# Nanobody against a bacteriocin immunity protein: a residue-by-residue walk through the interface

Target, a bacteriocin immunity protein from Eubacteriales (possibly one domain of it): MNNSTWKSDPRLHAMDASKIALLASFADELASTPENERMRAFLNLNQKLQKESISFSADEKELLFDVLCESLSPPERQKAEMIRRLAGRLR

Starting nanobody (VHH): EVQLVESGGGLVQPGGSLRLSCVGSGRISDDTIWGWYRQAPGQEPEFLARILVDGTTYYADSVKGRFTISRDLAKSTVYLQMDYLKPEDTAVYYCNAVDLATAKKAWGQGTQVTVSS

Structure prediction before any mutation:
Amino acid sequence: MNNSTWKSDPRLHAMDASKIALLASFADELASTPENERMRAFLNLNQKLQKESISFSADEKELLFDVLCESLSPPERQKAEMIRRLAGRLR
Amino acid sequence: EVQLVESGGGLVQPGGSLRLSCVGSGRISDDTIWGWYRQAPGQEPEFLARILVDGTTYYADSVKGRFTISRDLAKSTVYLQMDYLKPEDTAVYYCNAVDLATAKKAWGQGTQVTVSS
């Protein structure tokens, strides 16, 4: 069902195995979600990541965002990027 | 349920070679990332090598040029060829698998490698 280039992303080489497994579960959840619900599912997963106590580096956060966006349409990816920029400003 | 079993460890003289094997059982997809780690007594675990889904390999600087990771997808097996072994390579070696299709991870029980005269 889901064709994913993230599985070969070189940034995976440095990630802890537990973080990779979590990333895989989130990507699978989005890919299994109907297209008309994916943006909502994306926002819920992003909120879960912000609540997790696990410390992700800036590079790891960027990879997570890119992977989660692979299942989104181009307009949805633009929306998700705007949300990420807004969240970064509020920091 | 995925289980990993390492083998091939043992006692070897400095400058020698060993080949470790890690055989996975259970449902393991082709979308699996495999890695090797080691831990010496009283030390933190050290990442050694990883092979990504597309076959691209990565190595820690401490072992680059001496260790080679490879895999046989048909046998659900990953290997670590260790050449020019040094006493500081003495440790318990662990393999790890993360199946990106199922989000499952597994670790082996470890195999002892001892490099001594």

Proteins of this family protect bacteria from bacteriocins, the toxins they make against their competitors. Numbering here runs sequentially along each chain, so the nanobody positions are not Kabat or IMGT numbers. Structures and outcomes alike were computed; nothing was measured in the lab.

## The site and the starting contacts

The site is mostly helical. It runs from the target's Trp6, Lys7 and Ser8 through a loop at Asp9, on to Pro10, Leu12, His13 and Ala14, through a second loop at Met15 and Asp16, and then along a helix carrying Ala17, Ser18, Ile20, Ala21, Ala24 and Ser25. It offers a greasy strip, one positive charge at Lys7, and polar spots around His13.

In the starting model, the nanobody's CDR1 placed Asp31 in a salt bridge with Lys7 and Ile33 against Leu12. In CDR2, Arg50 hydrogen-bonded to the target's backbone at Leu12, His13 and Met15, while Tyr58 lay on Pro10 and His13. In CDR3, Val98 sat on Ala17, Ile20 and Ala21, Leu100 on Trp6, Lys7 and Ala24, Ala103 on Ala24 and Ser25, and Lys105 bonded to Ser18.

## The CDR3 core and the CDR2 residues beside it

The first design combined Val98Ile + Leu100Asn + Ala101Gly in CDR3. Val98 and Leu100 made the greasy contacts just described, and Ala101 only grazed the target's Asp28. This design fell far behind the start in the prediction, and the model no longer settled on a trustworthy placement, so there are no new contacts to read. Polar Asn is probably a poor stand-in for Leu beside Trp6, but the three mutations were not separated.

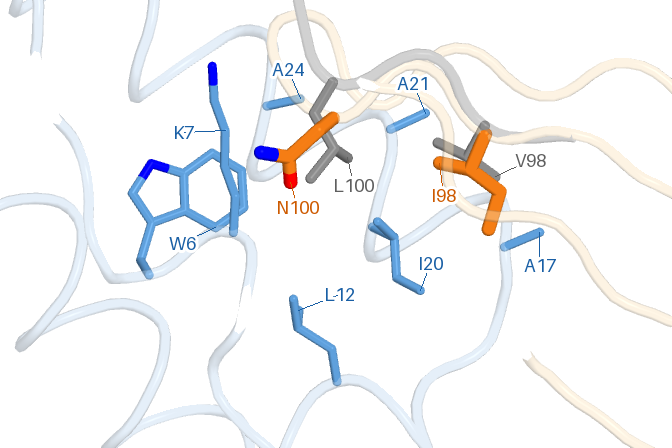
Val98Ile and Leu100Asn laid onto the earlier pose, old side chains gray, new ones orange, and target residues including Trp6, Ala17, Ile20 and Ala24 blue. In every panel, a dashed line is a polar contact in that particular model; the text goes by what most predictions agree on, which may be fewer bonds.

The next design, again built on the start, carried Arg50Ser + Val98Met. Arg50 held the target's backbone at three points and also touched His13; Val98 sat on Ala17, Ile20 and Ala21. The pair was predicted to impair binding severely, again without a dependable pose. Ser is much shorter than Arg and uncharged, so it probably could not replace those hydrogen bonds, though Val98Met may have contributed.

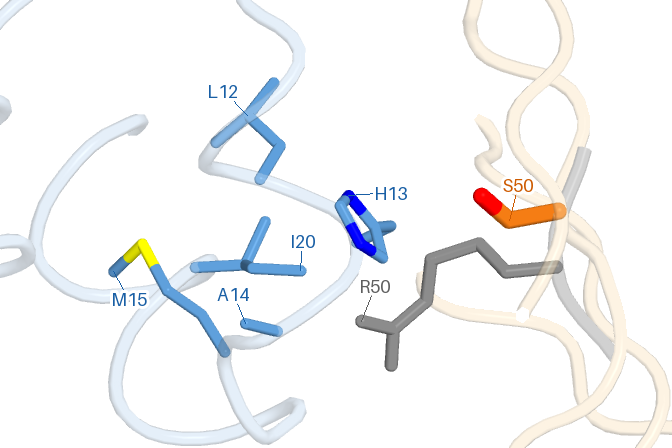
Arg50Ser near the target's Leu12, His13 and Met15.

Leu52Lys came alone. Leu52, in CDR2, made only light contact with the target's Ser8, Asp9, Pro10 and Leu12. The single mutation came out far behind in the prediction, and the binding pose was lost. Asp9 might have seemed a partner for a positive charge, but the likelier reading is that a charged side chain sat badly beside Pro10 and Leu12.

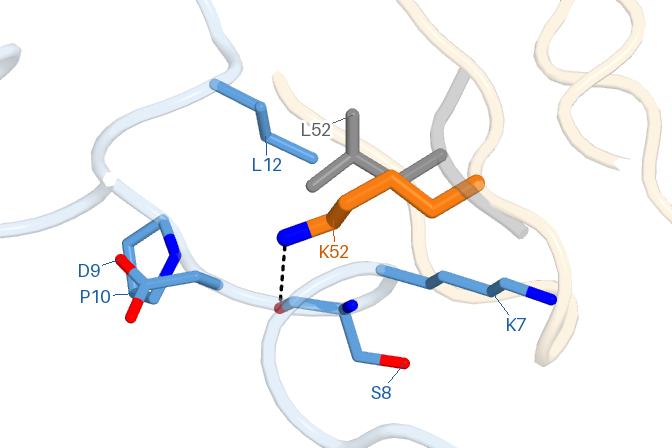
Leu52Lys near the target's Ser8, Asp9, Pro10 and Leu12.

## CDR2 around His13, and CDR1 at Lys7

Tyr58Ser + Thr102Arg was tried next. Tyr58 lay on the target's Pro10 and His13, whereas Thr102, in CDR3, had no steady contact. This design came out ahead in the prediction and became the running best. Ser58 hydrogen-bonded to His13 and still touched it, while Arg102 found no steady partner. Elsewhere, Leu52 now rested on Leu12 and His13, and Ile33 on Ile20. The smaller Ser may have let its neighbors in closer, but the gain belongs to the pair.

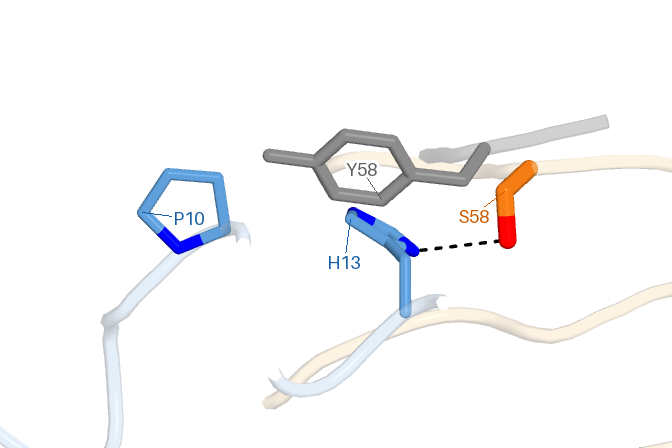
Tyr58Ser near the target's Pro10 and His13.

On that new background, one design joined Asp31Leu + Val53Ala + Thr57Leu. Asp31 held the salt bridge with the target's Lys7, Val53 brushed the same lysine, and Thr57 brushed His13. Binding was predicted to be impaired by a large margin, with no reliable pose. Leu cannot pair with a positive charge, so the lost salt bridge is a reasonable suspect, although three mutations changed at once.

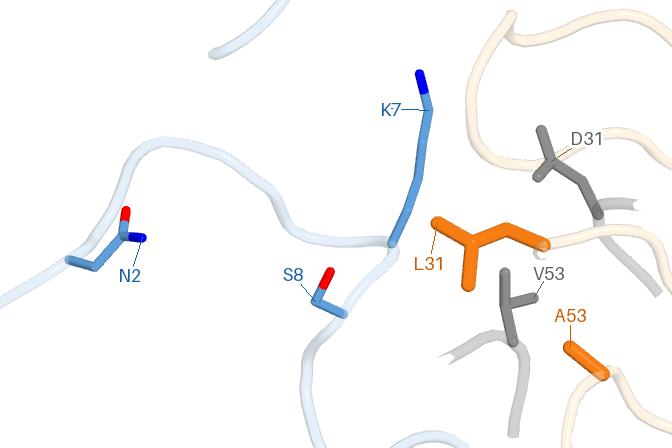
Asp31Leu and Val53Ala near the target's Asn2, Lys7 and Ser8.

Thr56Val tested one CDR2 position by itself. Thr56 hydrogen-bonded to the target's His13. The mutation came out behind the running best, by a clear but not drastic margin. Val56 still touched His13 but without the hydrogen bond, and Lys105 picked up a contact with Ala21 that did not make up the difference. Val is close to Thr in size but lacks its hydroxyl, so the missing bond is the probable cost.

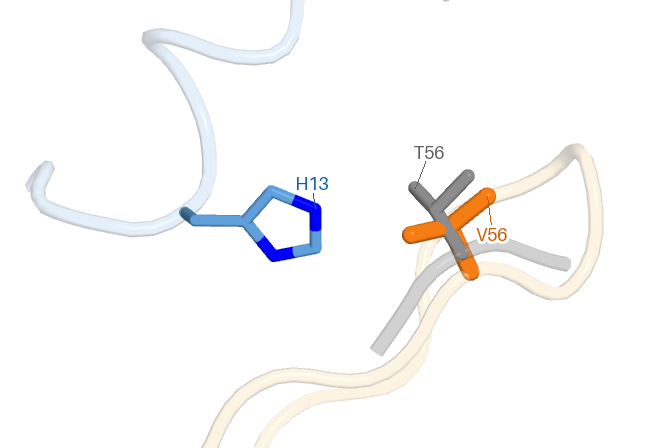
Thr56Val near the target's His13.

## The far edge of CDR3

Ala103Met, also alone, enlarged a small residue that sat on the target's Ala24 and Ser25. It fell far behind in the prediction. Yet the pose held, and Met103 touched Ala24, Ser25 and also Asp28. More contact did not mean a better design here. The contacts do not explain so large a drop; crowding by the longer side chain is one possibility.

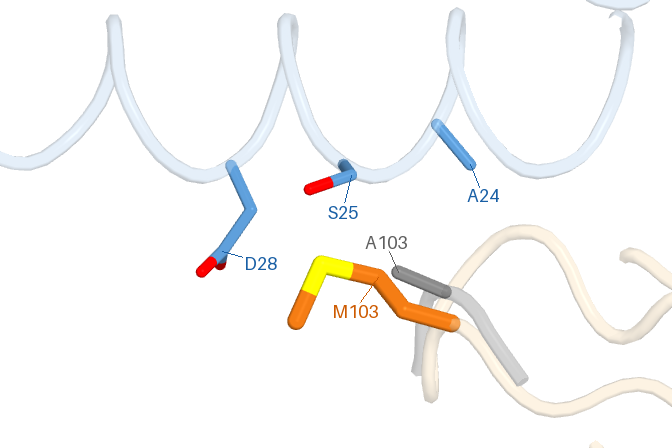
Ala103Met near the target's Ala24, Ser25 and Asp28.

Ser58Tyr + Lys105Ala put the original Tyr back at 58 and trimmed Lys105. Ser58 hydrogen-bonded to the target's His13; Lys105 by now only grazed Ser18 and Ala21. The design was predicted to impair binding relative to the running best. Tyr58 touched His13 without a hydrogen bond, Thr56 lost its own bond to His13, Leu52 drew away from that residue, and Ala105 merely skimmed Ala21. The bulkier Tyr may have disturbed its CDR2 neighbors, but Lys105Ala shares the blame.

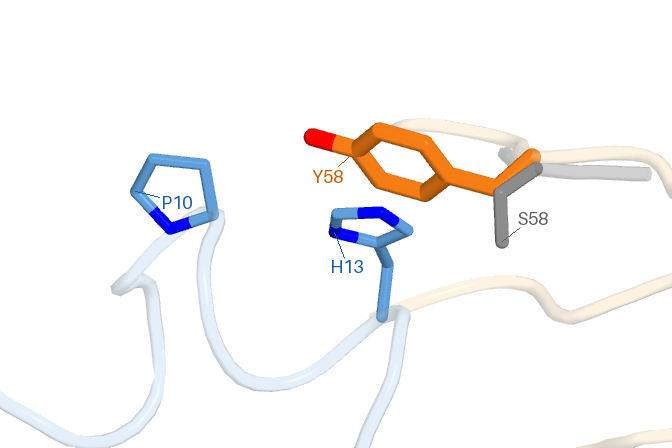
Ser58Tyr near the target's Pro10 and His13.

Lys105Leu revisited that CDR3 position alone, replacing the same loosely placed lysine. It was predicted to improve binding, and the mutation was carried forward into a new running best. Leu105 settled against the target's Ala17 and Ser18. A greasy side chain probably suits the neighborhood of Ala17 better than a charged one.

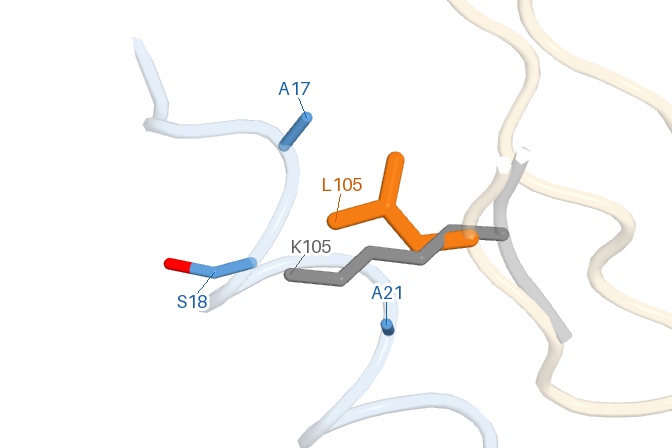
Lys105Leu near the target's Ala17, Ser18 and Ala21.

## Leu52, Ile33 and Ser58 over the helix turn

Leu52Arg was the next single mutation. In the running best, Leu52 rested on the target's Leu12 and His13. The design came out far behind, and its pose could not be trusted. Like Lys before it, Arg brought a positive charge to a spot where Leu met a greasy neighbor, which is the likely problem.

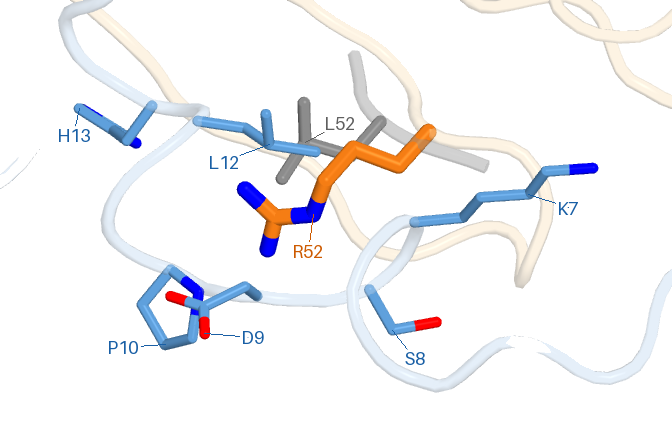
Leu52Arg near the target's Ser8, Asp9, Pro10, Leu12 and His13.

Ile33Leu + Ala101Tyr paired a subtle CDR1 mutation with a bulky CDR3 one. Ile33 sat on the target's Ile20, and Ala101 grazed Asp28. The prediction put this design behind the running best. Leu33 kept the contact with Ile20, and Tyr101 lightly touched Lys7 instead of Asp28. Those contacts do not account for the loss, nor do they show which mutation caused it.

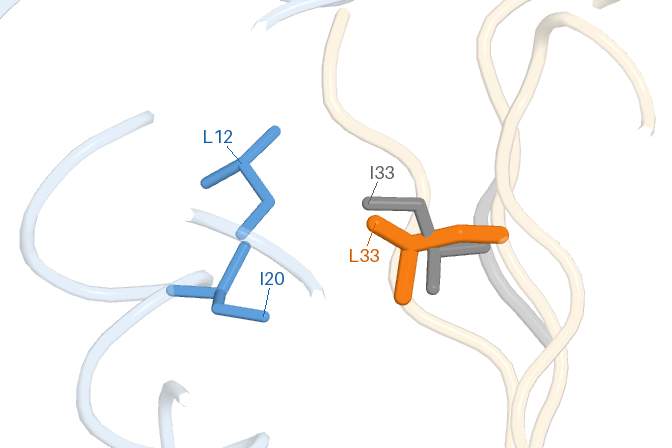
Ile33Leu near the target's Leu12 and Ile20.

Leu52Thr, on its own, exchanged the same Leu for a smaller, more polar residue. Binding was predicted to suffer badly, even though the pose survived. Thr52 still touched the target's His13 but no longer reached Leu12. Thr56 traded its hydrogen bond with His13 for simple contact, and Leu100 gained a contact with Ala24. The lost greasy contact with Leu12 probably mattered most.

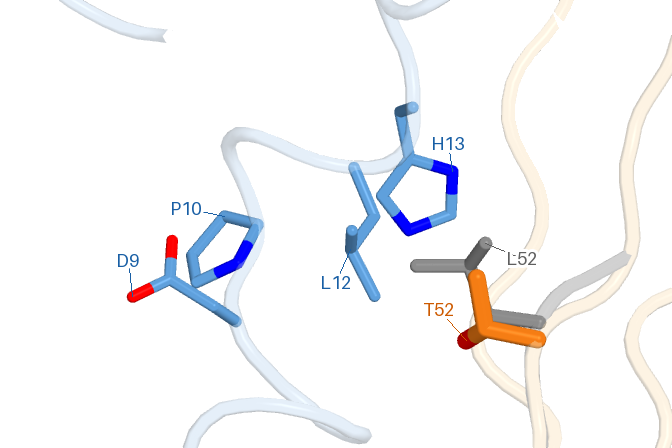
Leu52Thr near the target's Asp9, Pro10, Leu12 and His13.

Ser58His + Asn96Tyr brought in two rings. Ser58 hydrogen-bonded to the target's His13, and Asn96, in CDR3, skimmed Ala17. The design dropped far behind in the prediction, with no settled pose. Both new side chains are larger than the ones they replaced, so crowding is plausible, but the pair cannot be untangled.

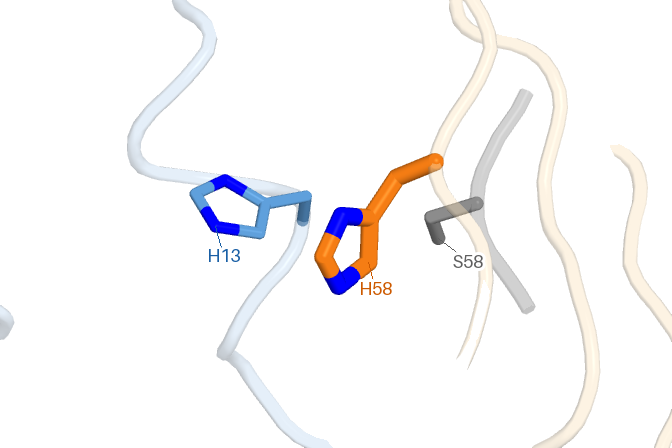
Ser58His near the target's His13.

## CDR1 at Lys7, with CDR3 alongside

Asp31Glu + Thr32Val + Ala101Val changed two CDR1 residues and one in CDR3. Asp31 held the salt bridge with the target's Lys7, Thr32 had no steady contact, and Ala101 only grazed Asp28. Together they came out ahead in the prediction, and all three joined the running best. Glu31 kept the salt bridge, while Val32 and Val101 made no steady contact. Glu keeps the negative charge Lys7 calls for, but the listed contacts do not show where the gain came from.

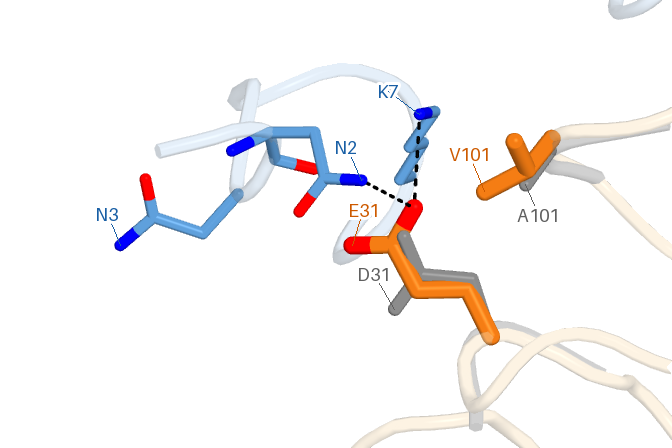
Asp31Glu and Ala101Val near the target's Asn2, Asn3 and Lys7.

## Back across CDR2 and CDR3

Thr56Tyr + Asn96Trp placed two large aromatic residues. Thr56 hydrogen-bonded to the target's His13, and Asn96 lightly touched Ala17. This design was predicted to impair binding severely, and the pose was lost. The added bulk is a fair suspect at either position, with no way to divide the blame.

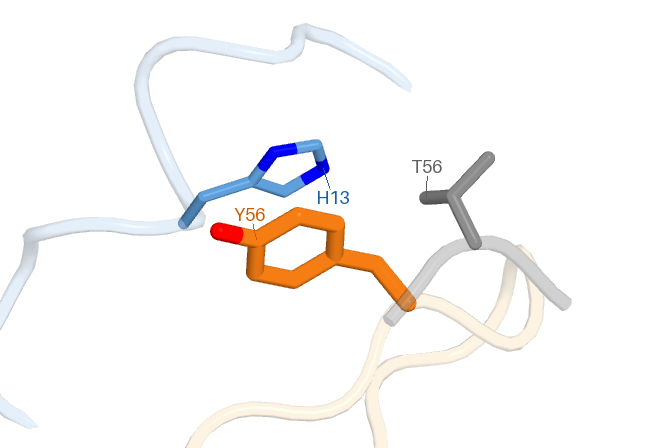
Thr56Tyr near the target's His13.

Leu105Asn asked whether a polar residue could serve where Leu105 sat on the target's Ala17 and Ser18. The prediction found it about level with the running best, which was left unchanged. Asn105 kept Ala17 and let go of Ser18. This edge apparently tolerates a modest polar side chain as well as a greasy one.

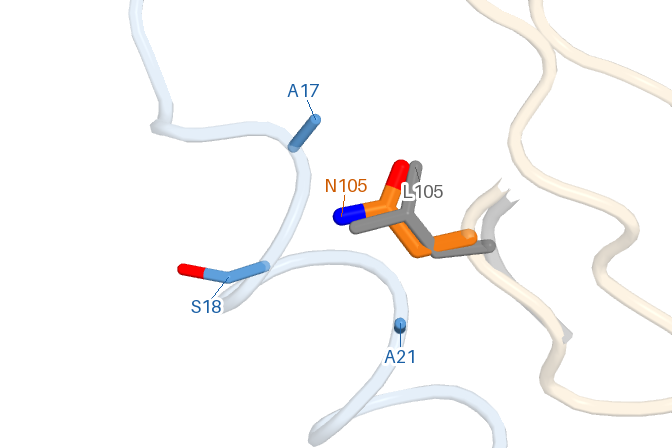
Leu105Asn near the target's Ala17, Ser18 and Ala21.

Ile33Arg replaced the CDR1 residue resting on the target's Ile20. Alone, it put the design far behind, with no credible pose. Setting a charge against a greasy residue such as Ile20 is the likely fault.

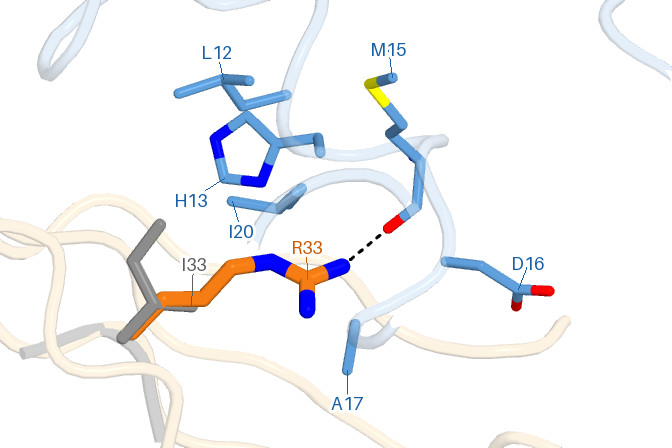
Ile33Arg near the target's Leu12, His13, Ala17 and Ile20.

Glu31Asp + Ser58Tyr restored two starting residues. Glu31 held the salt bridge with the target's Lys7, and Ser58 hydrogen-bonded to His13. The design trailed the running best in the prediction. Asp31 kept the salt bridge, and Arg50 gained contact with His13. However, Tyr58 touched His13 without a hydrogen bond, Thr56 lost its bond there, and Leu52 came away from both Leu12 and His13. As in the earlier design with Tyr58, the bulkier residue may have unsettled CDR2, though the shared result isolates neither mutation.

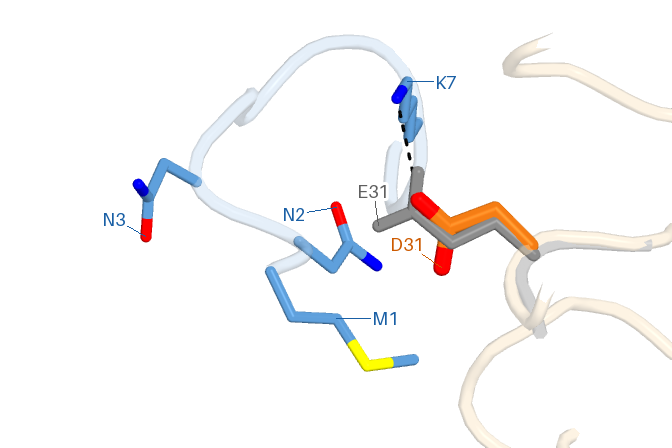
Glu31Asp near the target's Met1, Asn2, Asn3 and Lys7.

Arg50His + Thr56Arg + Leu100Gly altered three contact residues. Arg50 bonded to the target's backbone at Leu12, His13 and Met15, Thr56 bonded to His13, and Leu100 covered Trp6 and Lys7. The design was predicted to bind far worse, with no dependable pose. Gly has no side chain to cover Trp6, and His is shorter than Arg, so several contacts were probably lost together.

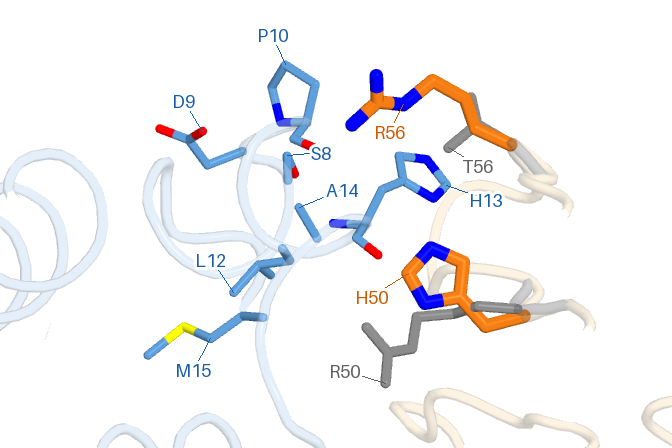
Arg50His and Thr56Arg laid onto the earlier pose, near the target's Leu12, His13 and Met15.

## The whole interface

The best design overall was therefore the one with Asp31Glu, Thr32Val, Tyr58Ser, Ala101Val, Thr102Arg and Lys105Leu, predicted to be far better than the start, with a confidently modelled interface.

Final design: EVQLVESGGGLVQPGGSLRLSCVGSGRISDEVIWGWYRQAPGQEPEFLARILVDGTTSYADSVKGRFTISRDLAKSTVYLQMDYLKPEDTAVYYCNAVDLVRAKLAWGQGTQVTVSS

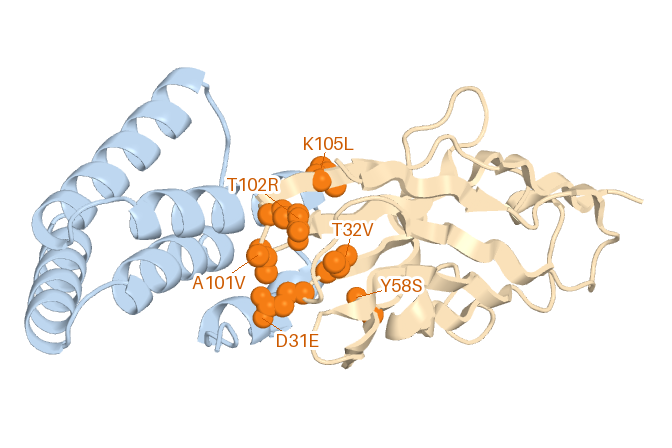
The whole final complex, target pale blue and binder pale orange, with the side chains that differ from the start as orange spheres.

## What this target wants from a binder

The predictions favor a greasy center with a few well-placed polar contacts around it. Leu52 is the clearest case: Lys, Arg and Thr each failed badly alone, so this position calls for a greasy side chain against the target's Leu12 and His13. Ile33 needs to stay uncharged and greasy over Ile20; Leu came out behind only in company, so its own effect is open. Val98 and Leu100 cover the greasy strip and Trp6, and every design that altered them did far worse, though always with other mutations.

Around His13, the predictions favor small hydroxyl residues. Thr56 is supported by the single mutation to Val, while the case for Ser58 over Tyr or His rests on combined designs. Arg50, which grips the target's backbone, looks worth keeping, with the same caution. At position 31, an acidic residue suits Lys7, and the choice between Asp and Glu is unresolved.

Ala103 should stay small, since Met did far worse alone. Position 105 is more forgiving: Leu was favored over Lys, and Asn matched Leu. The main things to avoid are charges at 33 and 52, extra bulk at 103, and the loss of the Thr56 hydrogen bond.